Target, a DsrE family protein from a Nitrospirota bacterium: MKNILLVIDGPPDGKTAEKLRMGVGLTLDDGNKVSALLIDEGVFTASGLAREDRPDRPAWYEIDKHLEIFGDLNIDLIAHEPSVRGRDLRLDRFGIRLAVDKEVSLLLENADIVIT

Starting antibody Fv: VH: DVQLQESGPSLVKPSQTLSLTCSVTGDSIKYRTWSWIRKFPGNRLEYMGYVRSSGNAYYNPSLKSRISITRDTSKNQYYLDLNSVTTEDTATYYCANYNGDYWGQGTLVTVSA VL: DIVLTQSPATLSVTPGNSVSLSCRASQSILISLHWYQQKSHESPRLLIKAAETLESGIPSRFSGSGSGTDFTLSINSVETEDFGMYFCQQNFNKPWTFGGGTKLEIK

Computed backbone of the complex, before any changes:
Amino acid sequence: MKNILLVIDGPPDGKTAEKLRMGVGLTLDDGNKVSALLIDEGVFTASGLAREDRPDRPAWYEIDKHLEIFGDLNIDLIAHEPSVRGRDLRLDRFGIRLAVDKEVSLLLENADIVIT
Amino acid sequence: DVQLQESGPSLVKPSQTLSLTCSVTGDSIKYRTWSWIRKFPGNRLEYMGYVRSSGNAYYNPSLKSRISITRDTSKNQYYLDLNSVTTEDTATYYCANYNGDYWGQGTLVTVSA
Amino acid sequence: DIVLTQSPATLSVTPGNSVSLSCRASQSILISLHWYQQKSHESPRLLIKAAETLESGIPSRFSGSGSGTDFTLSINSVETEDFGMYFCQQNFNKPWTFGGGTKLEIK
Repeated sequence: MKNILLVIDGPPDGKTAEKLRMGVGLTLDDGNKVSALLIDEGVFTASGLAREDRPDRPAWYEIDKHLEIFGDLNIDLIAHEPSVRGRDLRLDRFGIRLAVDKEVSLLLENADIVIT
Repeated sequence: DVQLQESGPSLVKPSQTLSLTCSVTGDSIKYRTWSWIRKFPGNRLEYMGYVRSSGNAYYNPSLKSRISITRDTSKNQYYLDLNSVTTEDTATYYCANYNGDYWGQGTLVTVSA
Repeated sequence: DIVLTQSPATLSVTPGNSVSLSCRASQSILISLHWYQQKSHESPRLLIKAAETLESGIPSRFSGSGSGTDFTLSINSVETEDFGMYFCQQNFNKPWTFGGGTKLEIK
């Protein structure tokens, strides 16, 4: 079994959508456990805001679609707590866990593969 | 402050459906993930499942499709239905948020003829 | 399923003394191990998340340590309000599971 950590550190755009799609594809190998870490601007990826409150970005449909698939595939969603602080986000939309700095460090140290 | 309160029958007969409601105050359930957990006699806890903001749910496989977790955002409530109950389903049932930092008080449901 | 084994089942302690409670996982769960307290007639209360992160409002006499398969909850200088049940819980792999609990009681 390989522990794969996707790092989502950029805004909710087409690159983010493709990275989420890659994460879905990586679970097709029975030997993989996939997790996604939202950090820095990446914390906006899983915003719980209503669509009219979100920034107008063309990738939102694809992002929401893949995040829902993550839930169906049991891909863990983790948000860096300091990155969420002060951004007034609702992150529990897709079952997201908040992680402190120590936790993020251990996730990175214990991943077999880190995809940035 | 977020508060959760379970409600429903305290006694259910075998083969019936156990139906519980969790009423949430102090926050909207629409954008969060909400869980059901039960505690059997003898202090064994079981994570039953949760419902996401999309309305889709995760269910513990041990419940073998007997379980349904749903919500009504207009009432700010979410629900547990457990069908075909047996005496082994006697437990205290808790609603909780996804991360486990807010819990209801729990409601004891006894399954008995 | 990941089995969490807590020991001892019961721990008797005189207030003022320190104790350690053990939780062992049947496979590595990294640090995805959480500790709950449940007193009689109360709901579980989250004490520690991610092995060692103290939840807001929890007294500093509580601490957690461990990673992989072996985890410890420590209570420095037990107070009378600390008696009750303690459960560990993992959310590393579904289904998420709890340990069988440790009862902390007055000696």

The heavy chain meets the target's Arg90 to Ile96 stretch and the helical Glu68 and Asp72. The light chain lies against Lys33, Asn74 and the region from Val100 to Asn110. Numbering is sequential along each chain. All structures and binding effects here come from computation, without measurement. Each design is built on and compared with the reference, the best design so far.

Q: What does changing heavy-chain threonine 33 to isoleucine do?

A: Predicted binding is much weaker, and the complex cannot be modelled reliably. Thr33, in CDR-H1, hydrogen-bonds to the backbone of target Asp92 and Gly95. Isoleucine is larger and lacks a hydroxyl, so it probably fits poorly there.

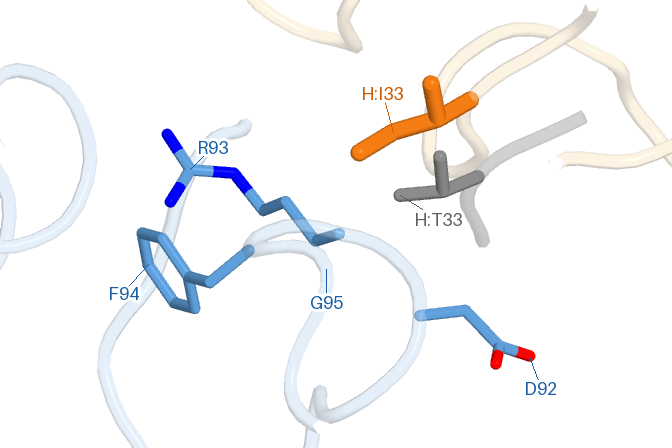
Heavy-chain threonine 33 to isoleucine near target Asp92 and Gly95, with the old side chain gray, the new orange and target residues blue. Dashes in these pictures mark polar contacts in a single prediction; the text counts only contacts that most of the models share.

Q: What about heavy-chain threonine 33 to tyrosine with serine 53 to tryptophan?

A: Predicted affinity is far lower, with no dependable structure. Both original residues are small and sit against the target backbone, Ser53 at Arg93. Either ring could cause crowding.

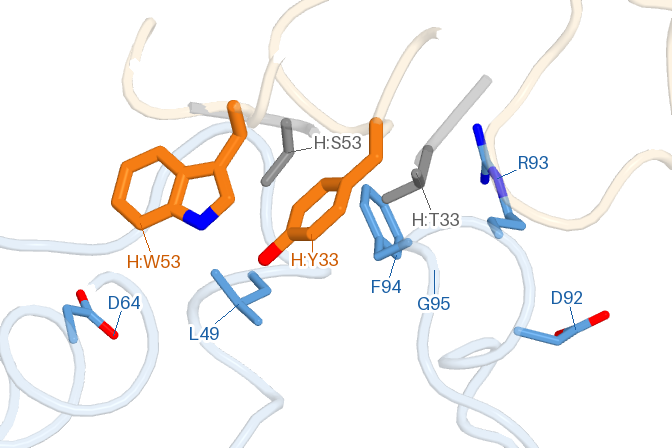
Heavy-chain threonine 33 to tyrosine and serine 53 to tryptophan, near target Asp92 to Gly95.

Q: How do heavy-chain tyrosine 98 to phenylalanine and asparagine 99 to tyrosine fare in CDR-H3?

A: The modelled interface improves, and this becomes the reference. Phe98 gives up a hydrogen bond to target Gly95 but adds contact with Asp92. Where Asn99 only grazed the target, Tyr99 rests against Asp92 and Leu98 and hydrogen-bonds to the Ile96 backbone. The pair appears to fill underused space.

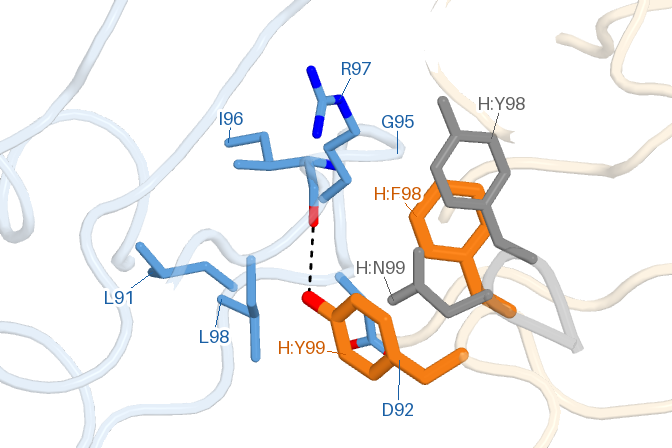
Heavy-chain tyrosine 98 to phenylalanine and asparagine 99 to tyrosine, near target Asp92, Gly95, Ile96 and Leu98.

Q: What follows from heavy-chain arginine 32 to phenylalanine with tyrosine 99 to phenylalanine?

A: Predicted binding is sharply reduced, and the antibody's placement is uncertain. The edits remove both Arg32's salt bridge to target Asp92 and the hydroxyl of Tyr99, so this design cannot apportion the loss.

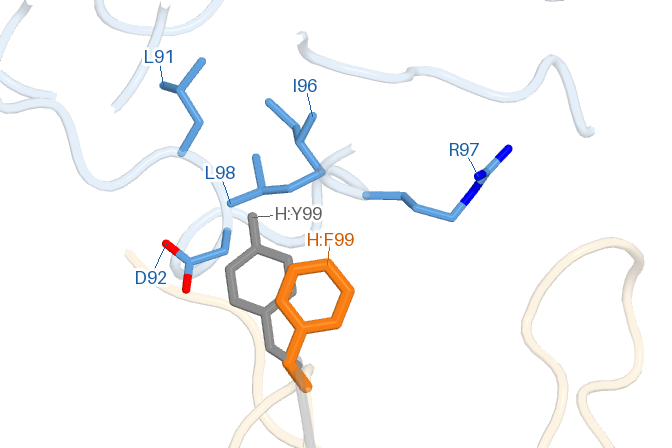
Heavy-chain tyrosine 99 to phenylalanine, near target Asp92, Ile96 and Leu98.

Q: And heavy-chain tyrosine 99 to phenylalanine alone?

A: Predicted binding is weaker. The ring still meets target Asp92 and Leu98, but the hydrogen bond to Ile96 disappears, suggesting that the hydroxyl matters. The milder loss implies that Phe32 adds harm in the previous design.

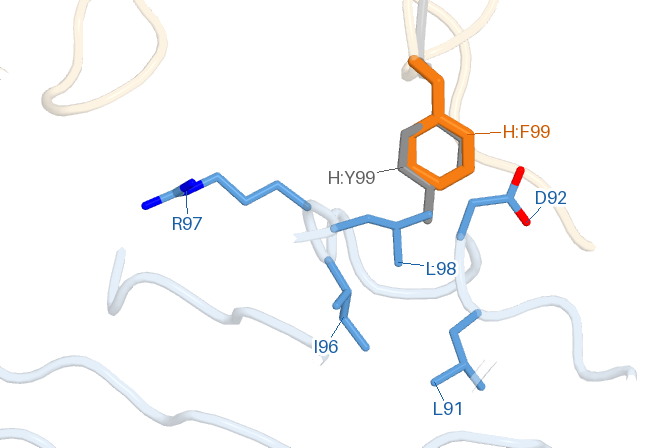
Heavy-chain tyrosine 99 to phenylalanine, beside target Asp92, Ile96 and Leu98.

Q: What happens with heavy-chain threonine 33 to serine and arginine 52 to lysine?

A: The modelled interface deteriorates. Ser33 keeps its bonds to target Asp92 and Arg93 but loses Gly95. Lys52 retains the salt bridge to Glu68 while losing Asp72 and Gly71. Arginine's broad charged group probably spans this acidic patch better, though either edit may contribute.

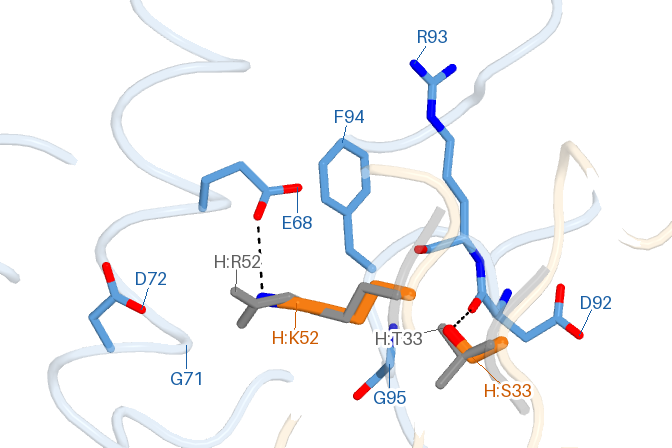
Heavy-chain threonine 33 to serine and arginine 52 to lysine, near target Glu68, Asp72, Asp92 and Gly95.

Q: What is the effect of heavy-chain arginine 32 to glycine?

A: Predicted affinity is higher, making this the reference. Arg32 paired with target Asp92 but also placed positive charge beside Arg90. With glycine, heavy-chain Tyr31 engages Arg90 and Tyr99 gains a bond to the Asp92 backbone. Relief from repulsion and crowding seems to outweigh the lost salt bridge.

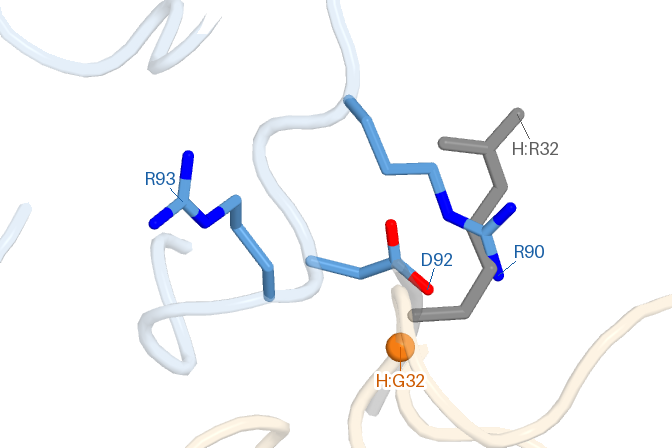
Heavy-chain arginine 32 to glycine, near target Arg90, Asp92 and Arg93.

Q: Does heavy-chain tyrosine 31 to histidine make a difference?

A: Predicted binding is unchanged. Histidine lies against target Arg90 as tyrosine does, and the backbone hydrogen bond survives, so the two rings seem interchangeable.

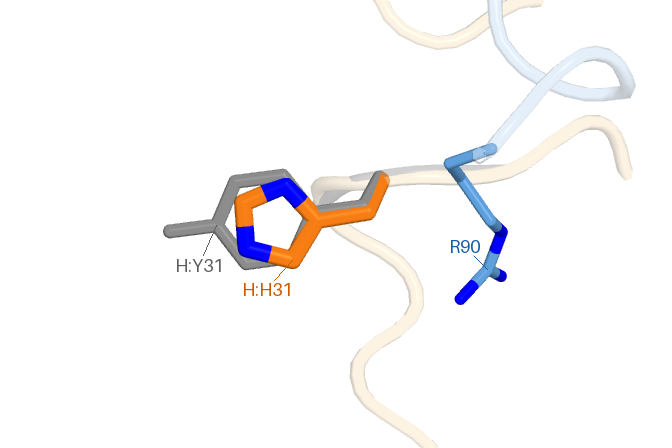
Heavy-chain tyrosine 31 to histidine, beside target Arg90.

Q: How about heavy-chain tyrosine 31 to aspartate with serine 53 to alanine?

A: Predicted binding is stronger, and both edits enter the reference. Asp31 keeps the contacts with target Arg90 and adds a salt bridge to Arg93, while Ala53 preserves serine's backbone bond to Arg93. Charge matching is a plausible explanation, although neither edit is tested alone.

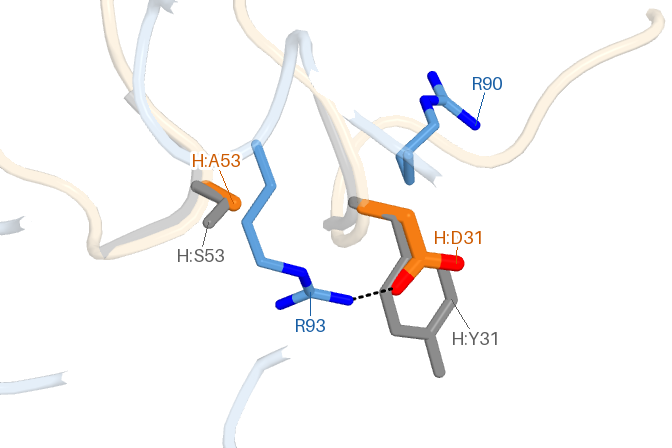
Heavy-chain tyrosine 31 to aspartate and serine 53 to alanine, near target Arg90 and Arg93.

Q: What comes of light-chain isoleucine 29 to valine and serine 32 to alanine in CDR-L1?

A: Predicted affinity stays about level. Position 29 has no lasting target contact either way. Ala32 loses serine's hydrogen bonds to target Arg97 and Glu103, while the backbone of light-chain Asn91 gains one to Arg97, perhaps compensating.

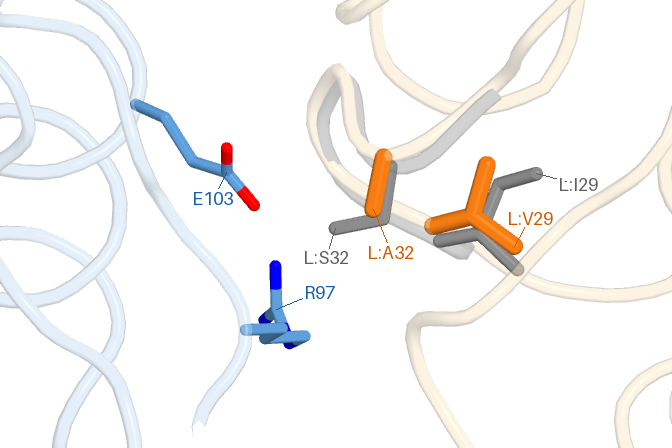
Light-chain isoleucine 29 to valine and serine 32 to alanine, with target Arg97 and Glu103.

Q: What does light-chain threonine 53 to valine do?

A: Predicted binding is essentially unchanged. These similarly shaped side chains only brush target Val100, so the hydroxyl apparently matters little.

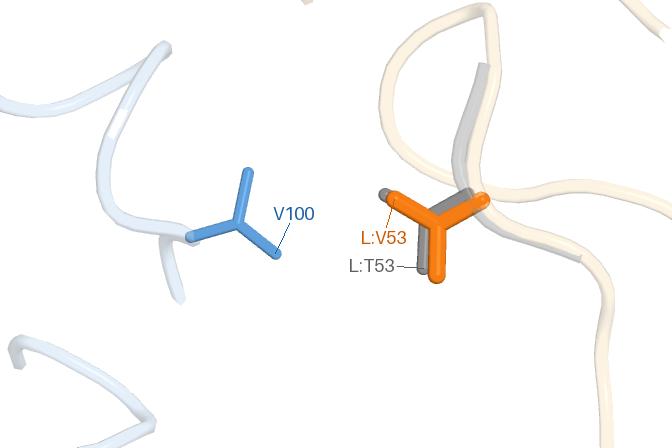
Light-chain threonine 53 to valine, beside target Val100.

Q: How does heavy-chain tyrosine 99 to methionine fare?

A: Predicted binding is reduced. Flexible methionine loses the hydrogen bonds to the target's Asp92 and Ile96 backbone and hardly reaches Leu98. Together with the phenylalanine result, this suggests a need for tyrosine's hydroxyl, held in place by its ring.

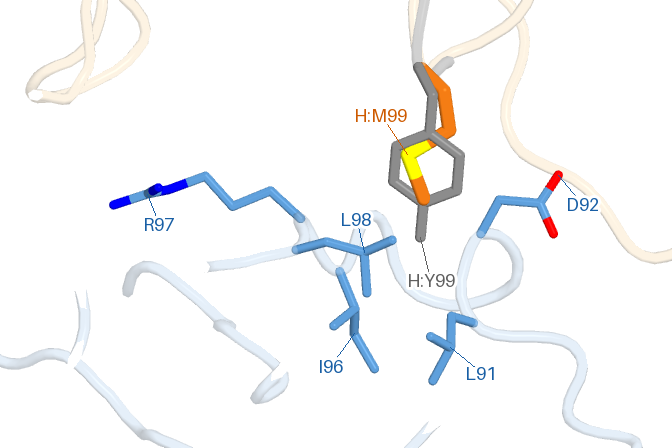
Heavy-chain tyrosine 99 to methionine, near target Asp92, Ile96 and Leu98.

Q: What about heavy-chain aspartate 101 to threonine with light-chain asparagine 93 to glutamine?

A: The modelled interface is about as good as before. Position 101 makes no consistent target contact. Gln93 drops asparagine's hydrogen bond to target Lys33, which appears dispensable.

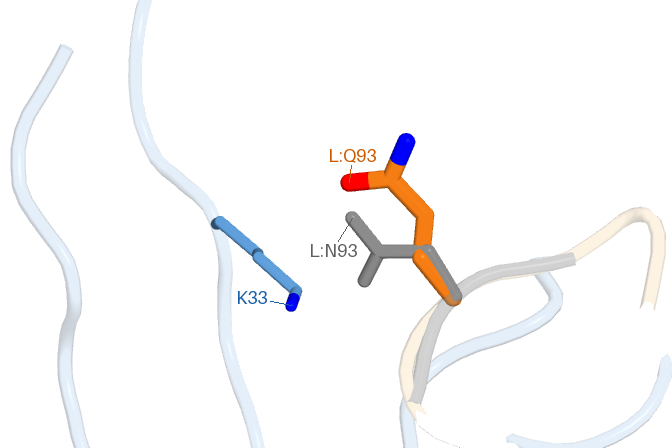
Light-chain asparagine 93 to glutamine, beside target Lys33.

Q: And heavy-chain aspartate 31 to glutamate with threonine 33 to tyrosine?

A: Predicted affinity is much lower, and no trustworthy arrangement emerges. Glutamate keeps the charge that pairs with target Arg93, whereas tyrosine puts a ring where threonine bonds to Asp92. Earlier losses with larger residues at 33 make tyrosine the likelier cause.

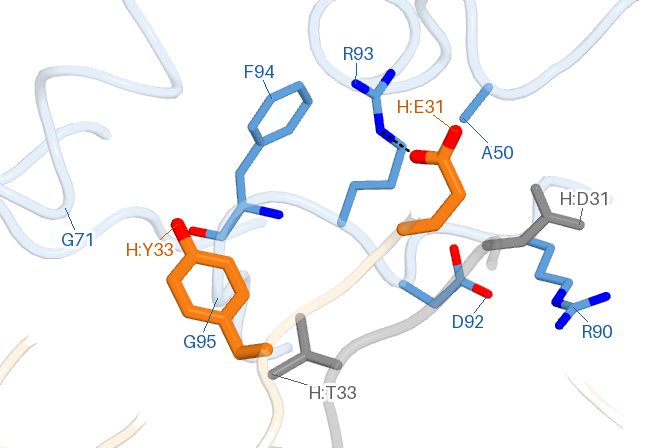
Heavy-chain aspartate 31 to glutamate and threonine 33 to tyrosine, near target Arg90, Asp92 and Arg93.

Q: What follows from heavy-chain aspartate 27 to asparagine?

A: Predicted binding is weaker. The shape is similar, but the salt bridge to target Arg90 vanishes, along with backbone bonds from heavy-chain Asp31 and Thr33. The negative charge probably helps anchor CDR-H1.

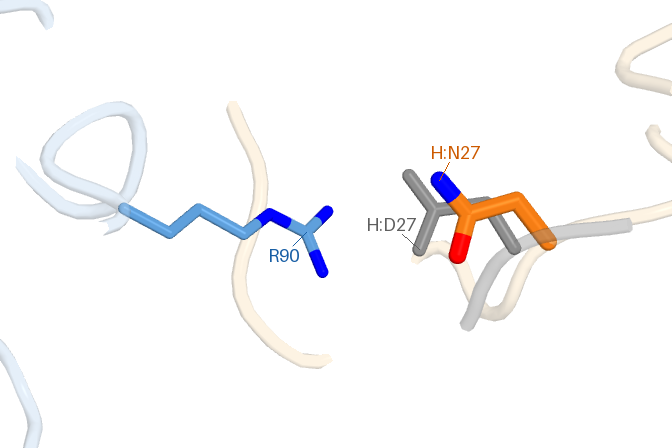
Heavy-chain aspartate 27 to asparagine, beside target Arg90.

Q: What happens with heavy-chain asparagine 56 to arginine and light-chain phenylalanine 92 to tryptophan?

A: Predicted binding holds steady. Arg56 trades a hydrogen bond to target Glu68 for a salt bridge to Asp72. Trp92 reaches Leu107, where phenylalanine only skimmed Lys33 and Asp76. The new contacts bring no evident net gain.

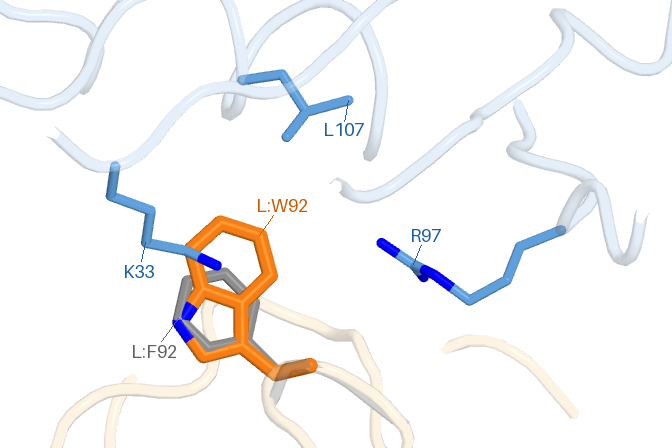
Light-chain phenylalanine 92 to tryptophan, near target Lys33, Arg97 and Leu107.

Q: What is the effect of heavy-chain tryptophan 34 to glutamate?

A: The modelled interface deteriorates. Trp34 scarcely meets target Arg90, and glutamate forms no salt bridge with it. Heavy-chain Asp31 also loses its hold on Arg90, suggesting that tryptophan supports the loop from within.

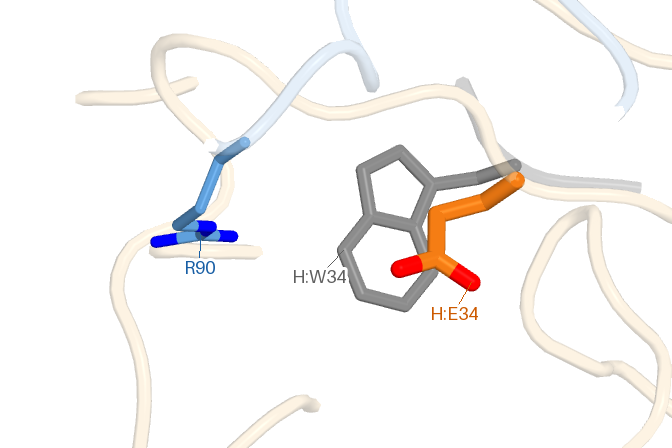
Heavy-chain tryptophan 34 to glutamate, near target Arg90.

Q: How does light-chain serine 32 to alanine fare alone?

A: Predicted affinity is about the same. The hydrogen bonds to target Arg97 and Glu103 are again lost, so they seem to contribute little overall.

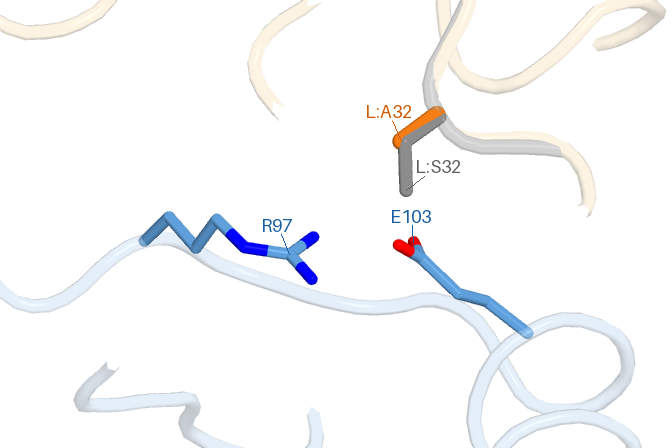
Light-chain serine 32 to alanine, near target Arg97 and Glu103.

The best design is the standing reference, with heavy-chain Asp31, Gly32, Ala53, Phe98 and Tyr99. Its interface is modelled confidently, and its predicted binding is far stronger than at the start.

Final sequence: VH: DVQLQESGPSLVKPSQTLSLTCSVTGDSIKDGTWSWIRKFPGNRLEYMGYVRASGNAYYNPSLKSRISITRDTSKNQYYLDLNSVTTEDTATYYCANFYGDYWGQGTLVTVSA VL: DIVLTQSPATLSVTPGNSVSLSCRASQSILISLHWYQQKSHESPRLLIKAAETLESGIPSRFSGSGSGTDFTLSINSVETEDFGMYFCQQNFNKPWTFGGGTKLEIK

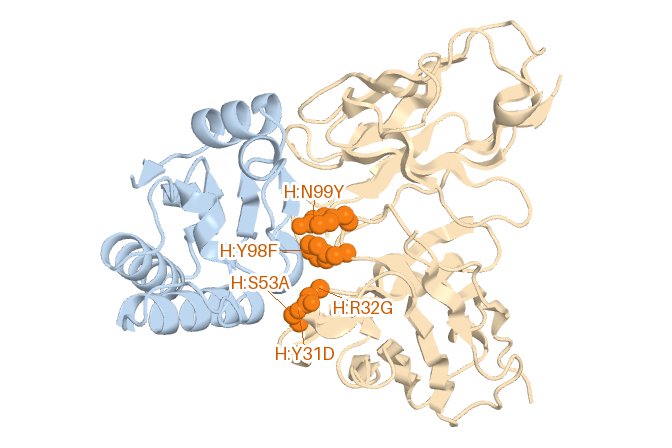
The final complex, with the target pale blue, the binder pale orange and side chains that differ from the start as orange spheres.

The predictions favor a heavy chain fitted closely to the target's Arg90 to Leu98 stretch. Target Arg90 and Arg93 suit acidic partners at heavy-chain 27 and probably 31, with glycine at 32. The backbone around target Asp92 to Ile96 favors small, polar Thr33 and hydrogen-bonding Tyr99, with Phe98 alongside. Small Ala53 fits against target Arg93, and Arg52 bridges Glu68 and Asp72.

On the heavy chain, the predictions argue against bulk at 32 or 33, neutralizing Asp27, removing Tyr99's hydroxyl and replacing Trp34 with an acid. Light-chain Leu30 and Ile31 cover the target helix around Leu106 but remain untested, and the light-chain edits tried leave predicted binding about unchanged.